# Shaping an antibody against the GOLD domain of yeast P24B

A small hydrophobic patch surrounded by charges of both signs poses an awkward problem. A binder has to cover the nonpolar side chains while giving the neighbouring arginines and carboxylates partners as good as the water they lose. An antibody Fv faced such a site on the GOLD domain of endosomal protein P24B from *Saccharomyces cerevisiae*. All structures and effects on binding here were computational predictions, not measurements.

Target sequence: RRCFFEDLSKGDELSISFQFGDRNPQSSSQLTGDFIIYGPERHEVLKTVRDTSHGEITLSAPYKGHFQYCFLNENTGIETKDVTFNIHG

Starting design: VH: QVQLVQSGAEVKKPGASVKVSCKASGYNFAGYFMHWVRQAPGQGLEWMGYILAKDNDTKYNEKFKGKATMTSDTSASTAYMELSSLRSDDTAVYYCARDLGYPFIFGYWGQGTTVTVSS VL: DIVMTQSPSTLSASVGDRVTITCKASQSIDDDLAWYQQKPGKAPKLLISDATSLQSGVPSRFSGSGSGTEFTLTISSLQPDDFATYFCQQDEDSIPTFGQGTKLEIK

Here is the predicted structure of the unmutated complex.
């Protein structure tokens, strides 16, 4: 599980592009996982994406605060787990 | 003062269905995952899945797909779990639980609903 | 799934004893481990999150340690209220799993 924080103002656009898994050519399996965005103070789930290897999410911050987003890997092997993401806000 | 209050104990025959309810109070029901956890007699705990009421998003433990159906009624702040085609090994205590905003750390629990399946 | 294995299955101890319960994960879960206490006929109660973080209202005699694959719950001076069953639970991946439990009994 990997979680990150971002300070946003109300109306700021949070754009996240992400990809699970190792691009290691020795592995033929693509890792999948879940992605969750929480509002400030970890009190509200804003968005979920499940059972995916990659995704693009755009969210307008509904209020000011310290937002958290977490990547949870579905762990079915010995694959190295990475996430690559871009944030635009 | 988060509170989760579950429906009462049920006694069912094999092949029947049961619907357990979990009424939430003290927080914004729609904005948090509601999880279901099973405990068979003398056994440990098994996570069954969750529902997020705002999106009707559900995730099931593969073991319980086709057995459990999770729904919610946001206007009543109530989550439901229905178990179908009951068998004797479905006898257990079923808990609802809310996480703490960390994925799958269960800080609030209902009192449990005992479901007994017997001939 | 990540398998959580607890030891011992049953532990007998006296009031005032220092007790330690171990939980092993089948693969690394970093520090993504929770401990719960459960008394008969009651729901589990969260004691510790993130391997070491004591929940509000939990007595300071409870502590957690470990990272990676091996974790411990320690009760520094056992009290009558502490006789219960204890579970570990991982929250590293999208499918949470629990240890089978450790029953702590009065000697």
């Amino acid at each position: 599980r990997r979680c990150f924080f971002e300070d946003l103002s109300k109306g700021d656009e949070l754009s996240i592009s992400f990809q699970f898994g190792d691009r290691n050519p020795q592995s033929s399996s693509q890792l999948t996982g879940d992605f969750i965005i929480y509002g400030p103070e970890r009190h509200e789930v804003l968005k979920t994406v499940r059972d995916t290897s990659h995704g693009e999410i755009t969210l307008s911050a509904p209020y000011k605060g310290h937002f958290q987003y977490c990547f949870l890997n579905e762990n079915t092997g010995i694959e190295t787990k990475d996430v690559t993401f871009n944030i635009h806000g | 003062q988060v509170q989760l209050v579950q429906s009462g104990a049920e006694v069912k025959k094999p092949g029947a269905s049961v619907k357990v309810s979990c009424k939430a109070s003290g927080y914004n029901f729609a904005g948090y995952f509601m999880h279901w956890v099973r405990q068979a007699p003398g056994q440990g705990l098994e996570w069954m899945g969750y529902i997020l009421a705002k999106d009707n998003d559900t995730k099931y433990n593969e073991k319980f797909k086709g057995k459990a159906t999770m729904t919610s009624d946001t206007s009543a702040s109530t989550a439901y779990m229905e178990l179908s085609s009951l068998r004797s090994d479905d006898t257990a205590v079923y808990y609802c639980a809310r996480d703490l905003g960390y994925p799958f750390i269960f800080g609030y629990w209902g009192q449990g609903t005992t479901v007994t399946v017997s001939s | 799934d990540i398998v959580m294995t607890q030891s011992p299955s049953t532990l007998s101890a006296s009031v005032g004893d220092r007790v330690t319960i171990t939980c092993k994960a089948s693969q690394s879960i970093d520090d993504d481990l929770a401990w719960y206490q459960q008394k008969p006929g009651k729901a589990p109660k969260l004691l510790i999150s993130d391997a070491t973080s004591l929940q509000s209202g939990v007595p300071s005699r409870f502590s957690g340690s470990g990272s990676g694959t091996e974790f411990t719950l320690t009760i520094s001076s056992l009290q009558p209220d502490d006789f219960a069953t204890y579970f570990c639970q991982q929250d590293e991946d999208s499918i949470p799993t629990f240890g089978q439990g450790t029953k702590l009994e009065i000697k």

The prefixes H: and L: mark the binder's heavy and light chains, and unprefixed residues belong to the target. Numbering runs sequentially along each chain, without an antibody scheme. Each mutant was compared with its parent, the best design at that point.

## 1. H:Pro103→Ile

In CDR-H3, the proline rested against Arg1, Ile36, Tyr38, Cys70 and Leu72. Its replacement was predicted to be neutral, and the parent was kept. Isoleucine reached only Arg1, while neighbouring H:Tyr102 gained contacts with Arg1 and Tyr38 that may have offset the loss.

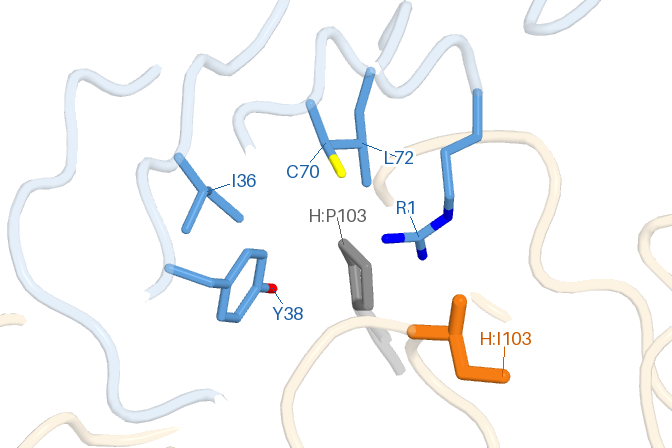
H:Pro103→Ile, with the old side chain gray, the new one orange, and target residues Arg1, Ile36, Tyr38, Cy70 and Leu72 blue. The close-ups each come from a single predicted structure, whose polar contacts are dashed; the discussion ignores those that don't recur across predictions.

## 2. H:Thr58→Lys and L:Asp93→Ser

The CDR-H2 threonine hydrogen-bonded to Arg50 through its backbone, and the CDR-L3 aspartate grazed Leu72, Asn73 and Asn75. Predicted binding was stronger, and this mutant became the parent. Lysine kept the backbone bond, serine made only light contact, and H:Phe104 gained packing against Ile36. Removing a negative charge near Glu74 may have helped, but neither mutation was tested alone.

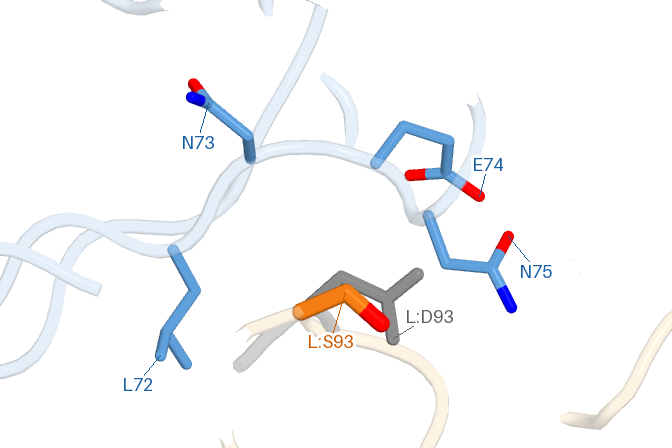
L:Asp93→Ser beside Leu72, Asn73, Glu74 and Asn75.

## 3. H:Tyr102→Trp, H:Pro103→Asn and L:Glu92→Asp

The tyrosine touched Arg1 and Gln68, the proline covered the patch around Ile36, and the CDR-L3 glutamate hydrogen-bonded to the Arg1 backbone. The combination was predicted to be slightly beneficial and was carried forward.

Tryptophan lay against Tyr38, His43 and Gln68, whereas asparagine hardly reached the target. Aspartate preserved the Arg1 bonds and added a salt bridge to Lys81. These gains may have narrowly outweighed the loss of the proline's packing and of a salt bridge between L:Asp50 and Arg1.

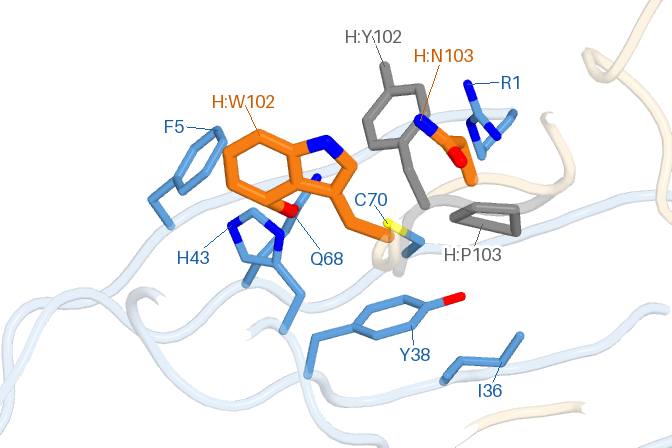
H:Tyr102→Trp and H:Pro103→Asn among Arg1, Ile36, Tyr38, His43 and Gln68.

## 4. H:Ala30→Lys, H:Gly31→Asn and H:Asp55→Glu

Only the glycine, in CDR-H1, had a stable contact, a main-chain hydrogen bond with Val45. The mutant was predicted to bind more weakly and was dropped. H:Asn31 kept that bond and engaged Glu44, but H:Asn28 lost its own hold on Glu44, so one partner seemingly just displaced another. The other new side chains made little or no contact, leaving the cause of the decline unclear.

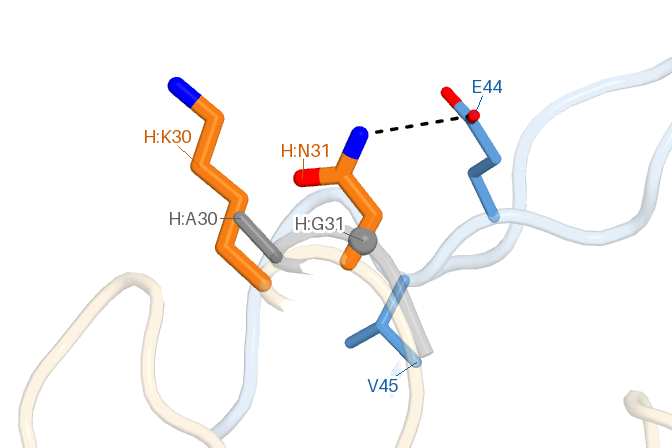
H:Gly31→Asn and H:Ala30→Lys with Glu44 and Val45.

## 5. H:Asn103→Thr and L:Asp92→Tyr

The asparagine brushed Arg1 and Tyr38, while the aspartate bonded to the Arg1 backbone and paired with Lys81. Together the mutations were predicted to be deleterious, so the parent stood. Threonine changed little locally. Tyrosine retained the main-chain bond to Arg1 but lost the side-chain bond and the salt bridge, making the missing carboxylate the likelier cause.

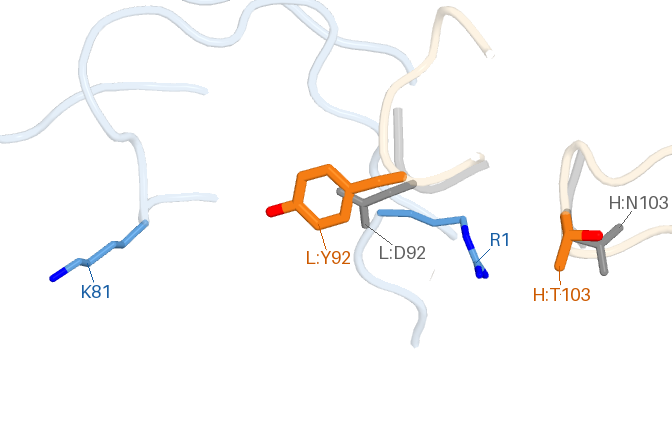
L:Asp92→Tyr and H:Asn103→Thr with Arg1 and Lys81.

## 6. H:Gly31→Asn, H:Asp55→Glu and L:Ser53→Lys

The glycine paired with the Val45 backbone, and neither the CDR-H2 aspartate nor the CDR-L2 serine had a lasting contact. Predicted binding was about the same, and the parent stayed. H:Asn31 again took Glu44 from H:Asn28, while H:Glu55 now packed against Lys47 and hydrogen-bonded to Thr48. The mutations shared with mutant 4 could thus be tolerated, depending on what accompanied them.

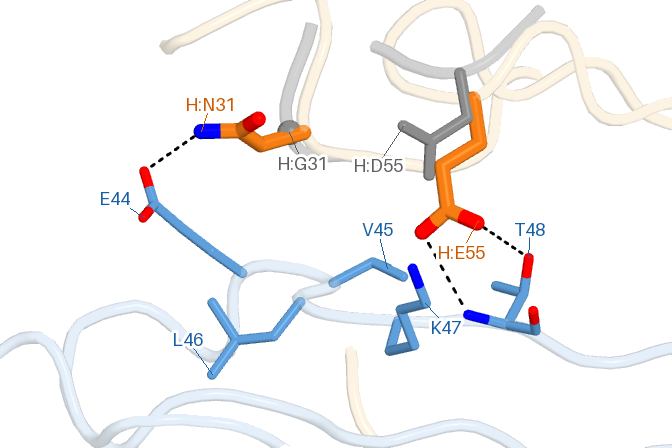
H:Gly31→Asn and H:Asp55→Glu along the stretch from Glu44 to Thr48.

## 7. L:Asp32→Lys

This CDR-L1 aspartate made only glancing contact with Arg1. Reversing its charge was predicted to be beneficial, giving a new parent. Lysine packed against Arg1, although it also brought a positive charge close to Arg2.

Simple charge matching would have favored aspartate. Lysine, however, has a long aliphatic stem that can lie along an arginine, and it may also have eased repulsion among the light chain's many aspartates. The gain belonged to this mutation, but its mechanism remained an inference.

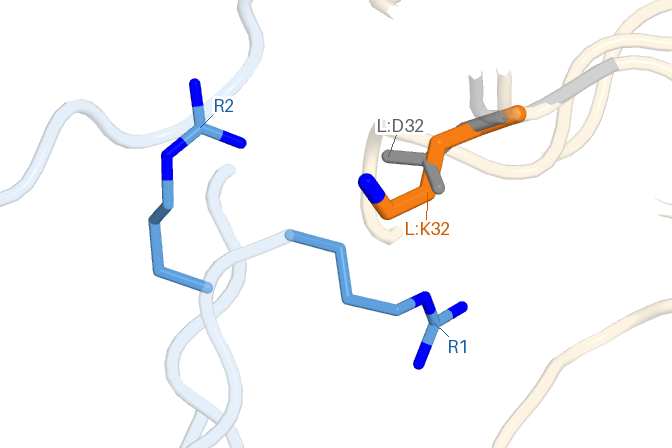
L:Asp32→Lys next to Arg1 and Arg2.

## 8. H:Phe33→Ile and L:Lys32→Asp

The CDR-H1 phenylalanine spanned Ile36, Val45 and Thr48, and the lysine lay against Arg1. Predicted binding was far weaker, and the mutant was discarded. Isoleucine reached only Val45, while the restored aspartate formed a salt bridge with Arg1. That ion pair did not rescue the design, which probably suffered both from undoing the previous gain and from uncovering the hydrophobic patch.

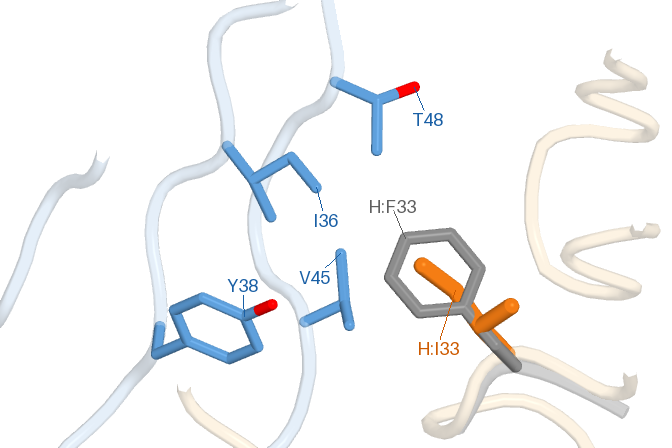
H:Phe33→Ile facing Ile36, Tyr38, Val45 and Thr48.

## 9. H:Gly31→His and L:Asp92→Tyr

Both original residues bonded to target backbone, the glycine at Val45 and the aspartate at Arg1. This pair was predicted to be deleterious and was not kept. Histidine added a hydrogen bond to Glu44, but tyrosine again lacked the side-chain bond to Arg1, and L:Lys32 lost its packing there. As in mutant 5, a loosened hold on Arg1 was a plausible cause.

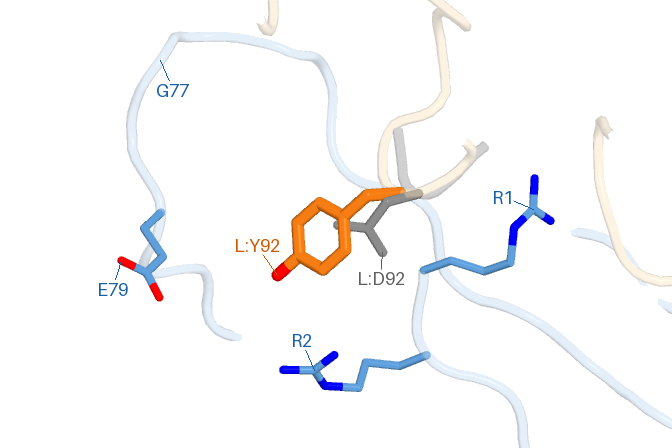
L:Asp92→Tyr with Arg1, Arg2, Gly77 and Glu79.

## 10. H:Tyr32→Arg, H:Lys54→Leu and H:Trp102→Tyr

The tyrosine lined the loop from Arg42 to Glu44, the lysine bonded to the backbones of Val45 and Leu46, and the tryptophan contacted Tyr38, His43 and Gln68. The predicted effect was neutral, leaving the parent in place.

Arginine kept a bond to the Arg42 backbone, leucine lost the lysine's bonds, and H:Tyr102 reproduced the tryptophan's packing. New hydrogen bonds to Arg1 from H:Tyr102 and L:Lys32 may have balanced the losses.

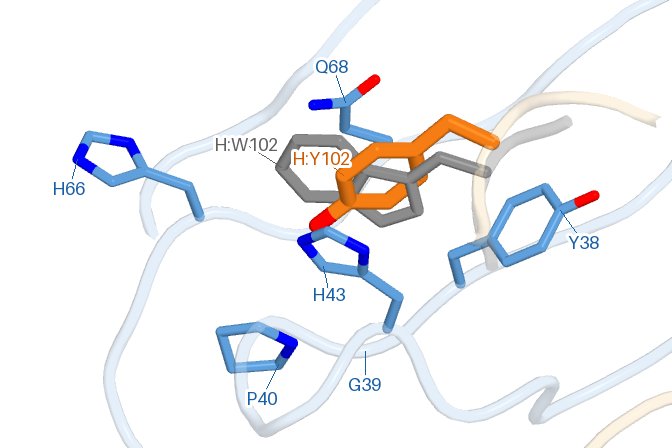
H:Trp102→Tyr near Tyr38, Pro40, His43 and Gln68.

## 11. H:Asn28→Thr, H:Leu100→Tyr and H:Trp102→Tyr

The CDR-H1 asparagine hydrogen-bonded to Glu44. In CDR-H3, the leucine skimmed His43 and the tryptophan met Tyr38, His43 and Gln68. Predicted binding was probably weaker, and the parent was retained. Threonine lost the Glu44 bond, H:Tyr100 added no contact, and H:Tyr102 no longer reached Gln68. The salt bridge from L:Asp30 to Arg2 also disappeared, so any penalty had several possible sources.

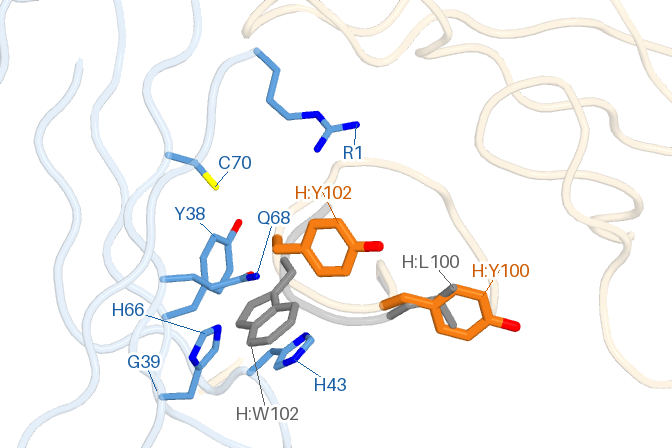
H:Trp102→Tyr and H:Leu100→Tyr with Arg1, Tyr38, His43 and Gln68.

## 12. H:Tyr50→Glu, H:Trp102→Tyr and L:Asp91→Tyr

The CDR-H2 tyrosine leaned on Arg50, the tryptophan sat against Tyr38, His43 and Gln68, and the CDR-L3 aspartate bonded to Arg1 through its backbone. The set was predicted to be deleterious and was abandoned.

Glutamate made a salt bridge with Arg50, and both new tyrosines kept most of the earlier contacts. However, H:Phe33 exchanged Ile36 and Thr48 for Arg50. That rearrangement, or the loss of the light-chain carboxylate, may have cost more than the new ion pair supplied.

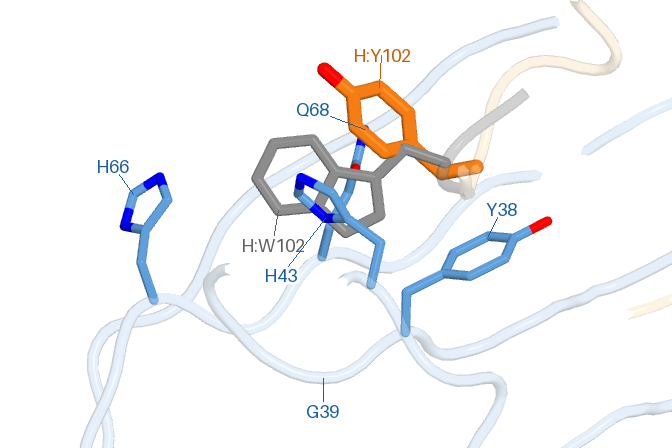
H:Trp102→Tyr beside Tyr38, His43, His66 and Gln68.

## 13. H:Asn103→Thr

The asparagine lay at the fringe of Arg1 and Tyr38. Threonine was predicted to be neutral and was not adopted. Its contacts were just as faint, suggesting that this side chain carried little of the interface. Although the parent had changed since mutant 5, the result pointed to L:Asp92→Tyr as the liability there.

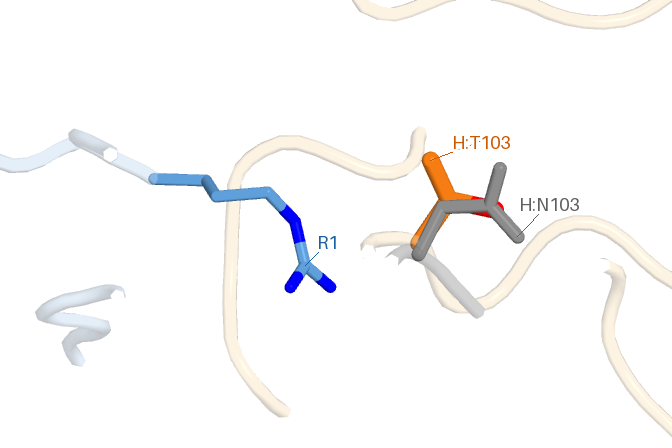
H:Asn103→Thr near Arg1.

## 14. H:Gly31→Met, H:Lys54→Leu and L:Ser93→Arg

The glycine and lysine held the target backbone around Val45, and the serine touched Glu74. Predicted binding was weaker, so the parent remained. Methionine packed against Glu44 while H:Asn28 lost its bond there, and leucine could not replace the lysine's hydrogen bonds. Arginine reached the Ile78 backbone, but H:Lys59 lost its salt bridge with Asp51. The lost polar contacts may explain the result, though no single mutation could be blamed.

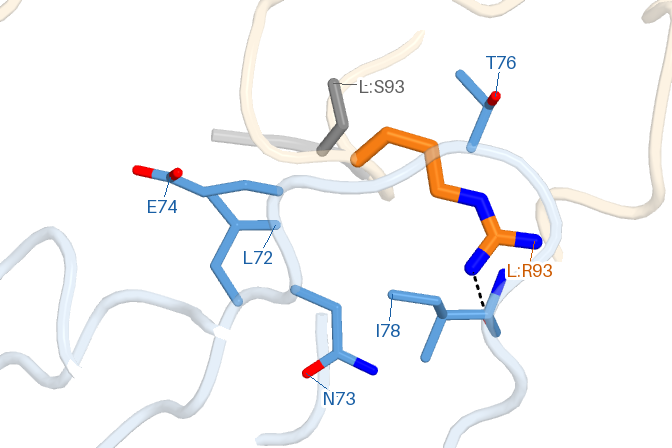
L:Ser93→Arg among Leu72, Asn73, Glu74, Thr76 and Ile78.

## 15. H:Phe33→Gln and H:Trp102→His

The phenylalanine covered Ile36, Val45 and Thr48, and the tryptophan covered Tyr38, His43 and Gln68. Replacing both was predicted to be deleterious, and neither change was kept. Histidine retained the tryptophan's packing partners, whereas glutamine only grazed Ile36. Together with mutant 8, this suggested that the hydrophobic patch needed the broad face of H:Phe33.

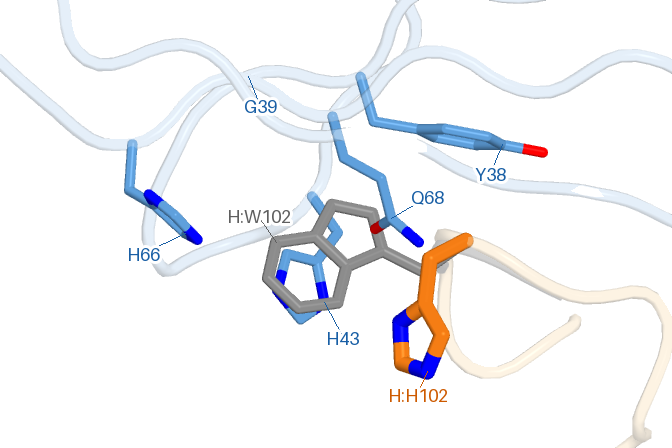
H:Trp102→His with Tyr38, His43, His66 and Gln68.

## 16. H:Trp102→Tyr, L:Lys32→Asp and L:Asp92→Tyr

The tryptophan adjoined Tyr38, His43 and Gln68, while both light-chain residues held Arg1. This mutant was predicted to be strongly deleterious and was rejected. H:Tyr102 preserved the packing, but L:Asp32 scarcely met Arg1, L:Tyr92 lost the side-chain bond to it, and L:Asp30 parted from Arg2. New contacts from L:Tyr92 to Glu79 and Thr80 apparently could not make up for the disruption around these arginines.

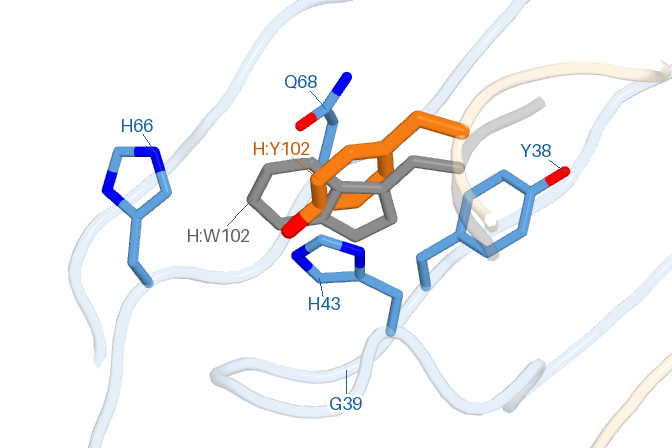
H:Trp102→Tyr alongside Tyr38, Gly39, His43 and Gln68.

## 17. L:Asp91→Gln

The aspartate hydrogen-bonded to Arg1 through its backbone. With glutamine, predicted binding was far weaker, and the parent was kept. The complex could not be modelled reliably, so no new contacts could explain the drop. Even a residue that binds through its backbone may need its side chain, perhaps here to shape the loop or supply negative charge near Arg1. The decline in mutant 12, which also removed this aspartate, fitted that reading.

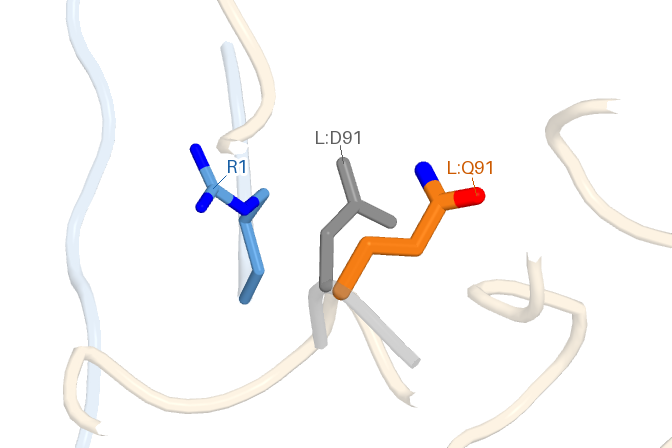
L:Asp91→Gln with Arg1.

## 18. H:Trp102→Tyr

The tryptophan packed against Tyr38, His43 and Gln68 and hydrogen-bonded to Gln68. On its own, tyrosine was predicted to be neutral, and the parent stayed. The smaller ring kept only His43, while H:Phe33 picked up Tyr38, possibly in compensation. The declines in mutants 12 and 16, and the probable one in mutant 11, therefore more likely came from their other mutations.

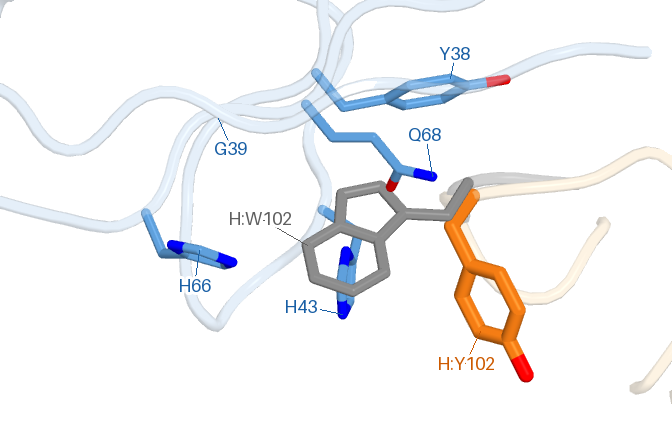
H:Trp102→Tyr amid Tyr38, Gly39, His43, His66 and Gln68.

## The resulting design and what the target wants

Best design: VH: QVQLVQSGAEVKKPGASVKVSCKASGYNFAGYFMHWVRQAPGQGLEWMGYILAKDNDKKYNEKFKGKATMTSDTSASTAYMELSSLRSDDTAVYYCARDLGWNFIFGYWGQGTTVTVSS VL: DIVMTQSPSTLSASVGDRVTITCKASQSIDDKLAWYQQKPGKAPKLLISDATSLQSGVPSRFSGSGSGTEFTLTISSLQPDDFATYFCQQDDSSIPTFGQGTKLEIK

The best design was mutant 7, which carried H:Thr58→Lys, H:Tyr102→Trp, H:Pro103→Asn, L:Asp32→Lys, L:Glu92→Asp and L:Asp93→Ser. Its predicted binding was far stronger than that of the starting design, and its interface was modelled with moderate confidence.

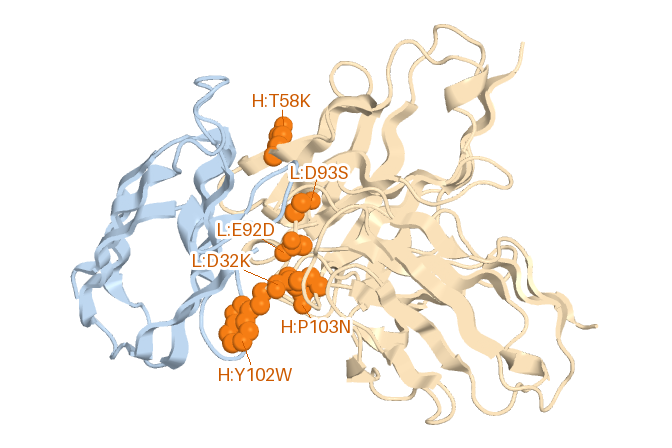
The whole final complex, with the target pale blue, the binder pale orange, and side chains that differ from the start as orange spheres.

Around Arg1 and Arg2, the predictions favored a long basic side chain, L:Lys32, together with the short acidic ones of L:Asp91 and L:Asp92. Single mutations supported the first two, while the case for L:Asp92 rested on combinations. Nearby, L:Asp30 paired with Arg2, and the small L:Ser93 and L:Ser94 fitted against the stretch from Leu72 to Glu74.

Over the hydrophobic patch, they favored the aromatic ring of H:Phe33, flanked by the nonpolar H:Leu52 and H:Phe104, which were never varied. Polar partners lined the rim: H:Asn28 met Glu44, H:Gly31 bonded to the Val45 backbone, H:Asp57 paired with Arg50, and H:Lys59 engaged Asp34, Asp51 and Glu74. CDR-H3 allowed some freedom, accepting tryptophan or tyrosine at H:102 and asparagine or threonine at H:103.

The predictions argued against shrinking H:Phe33, replacing L:Asp91, putting tyrosine at L:92 or returning L:32 to aspartate, and no mutant that enlarged H:Gly31 came out ahead. Overall, they favored keeping the patch covered and Arg1 held over adding salt bridges at the expense of either.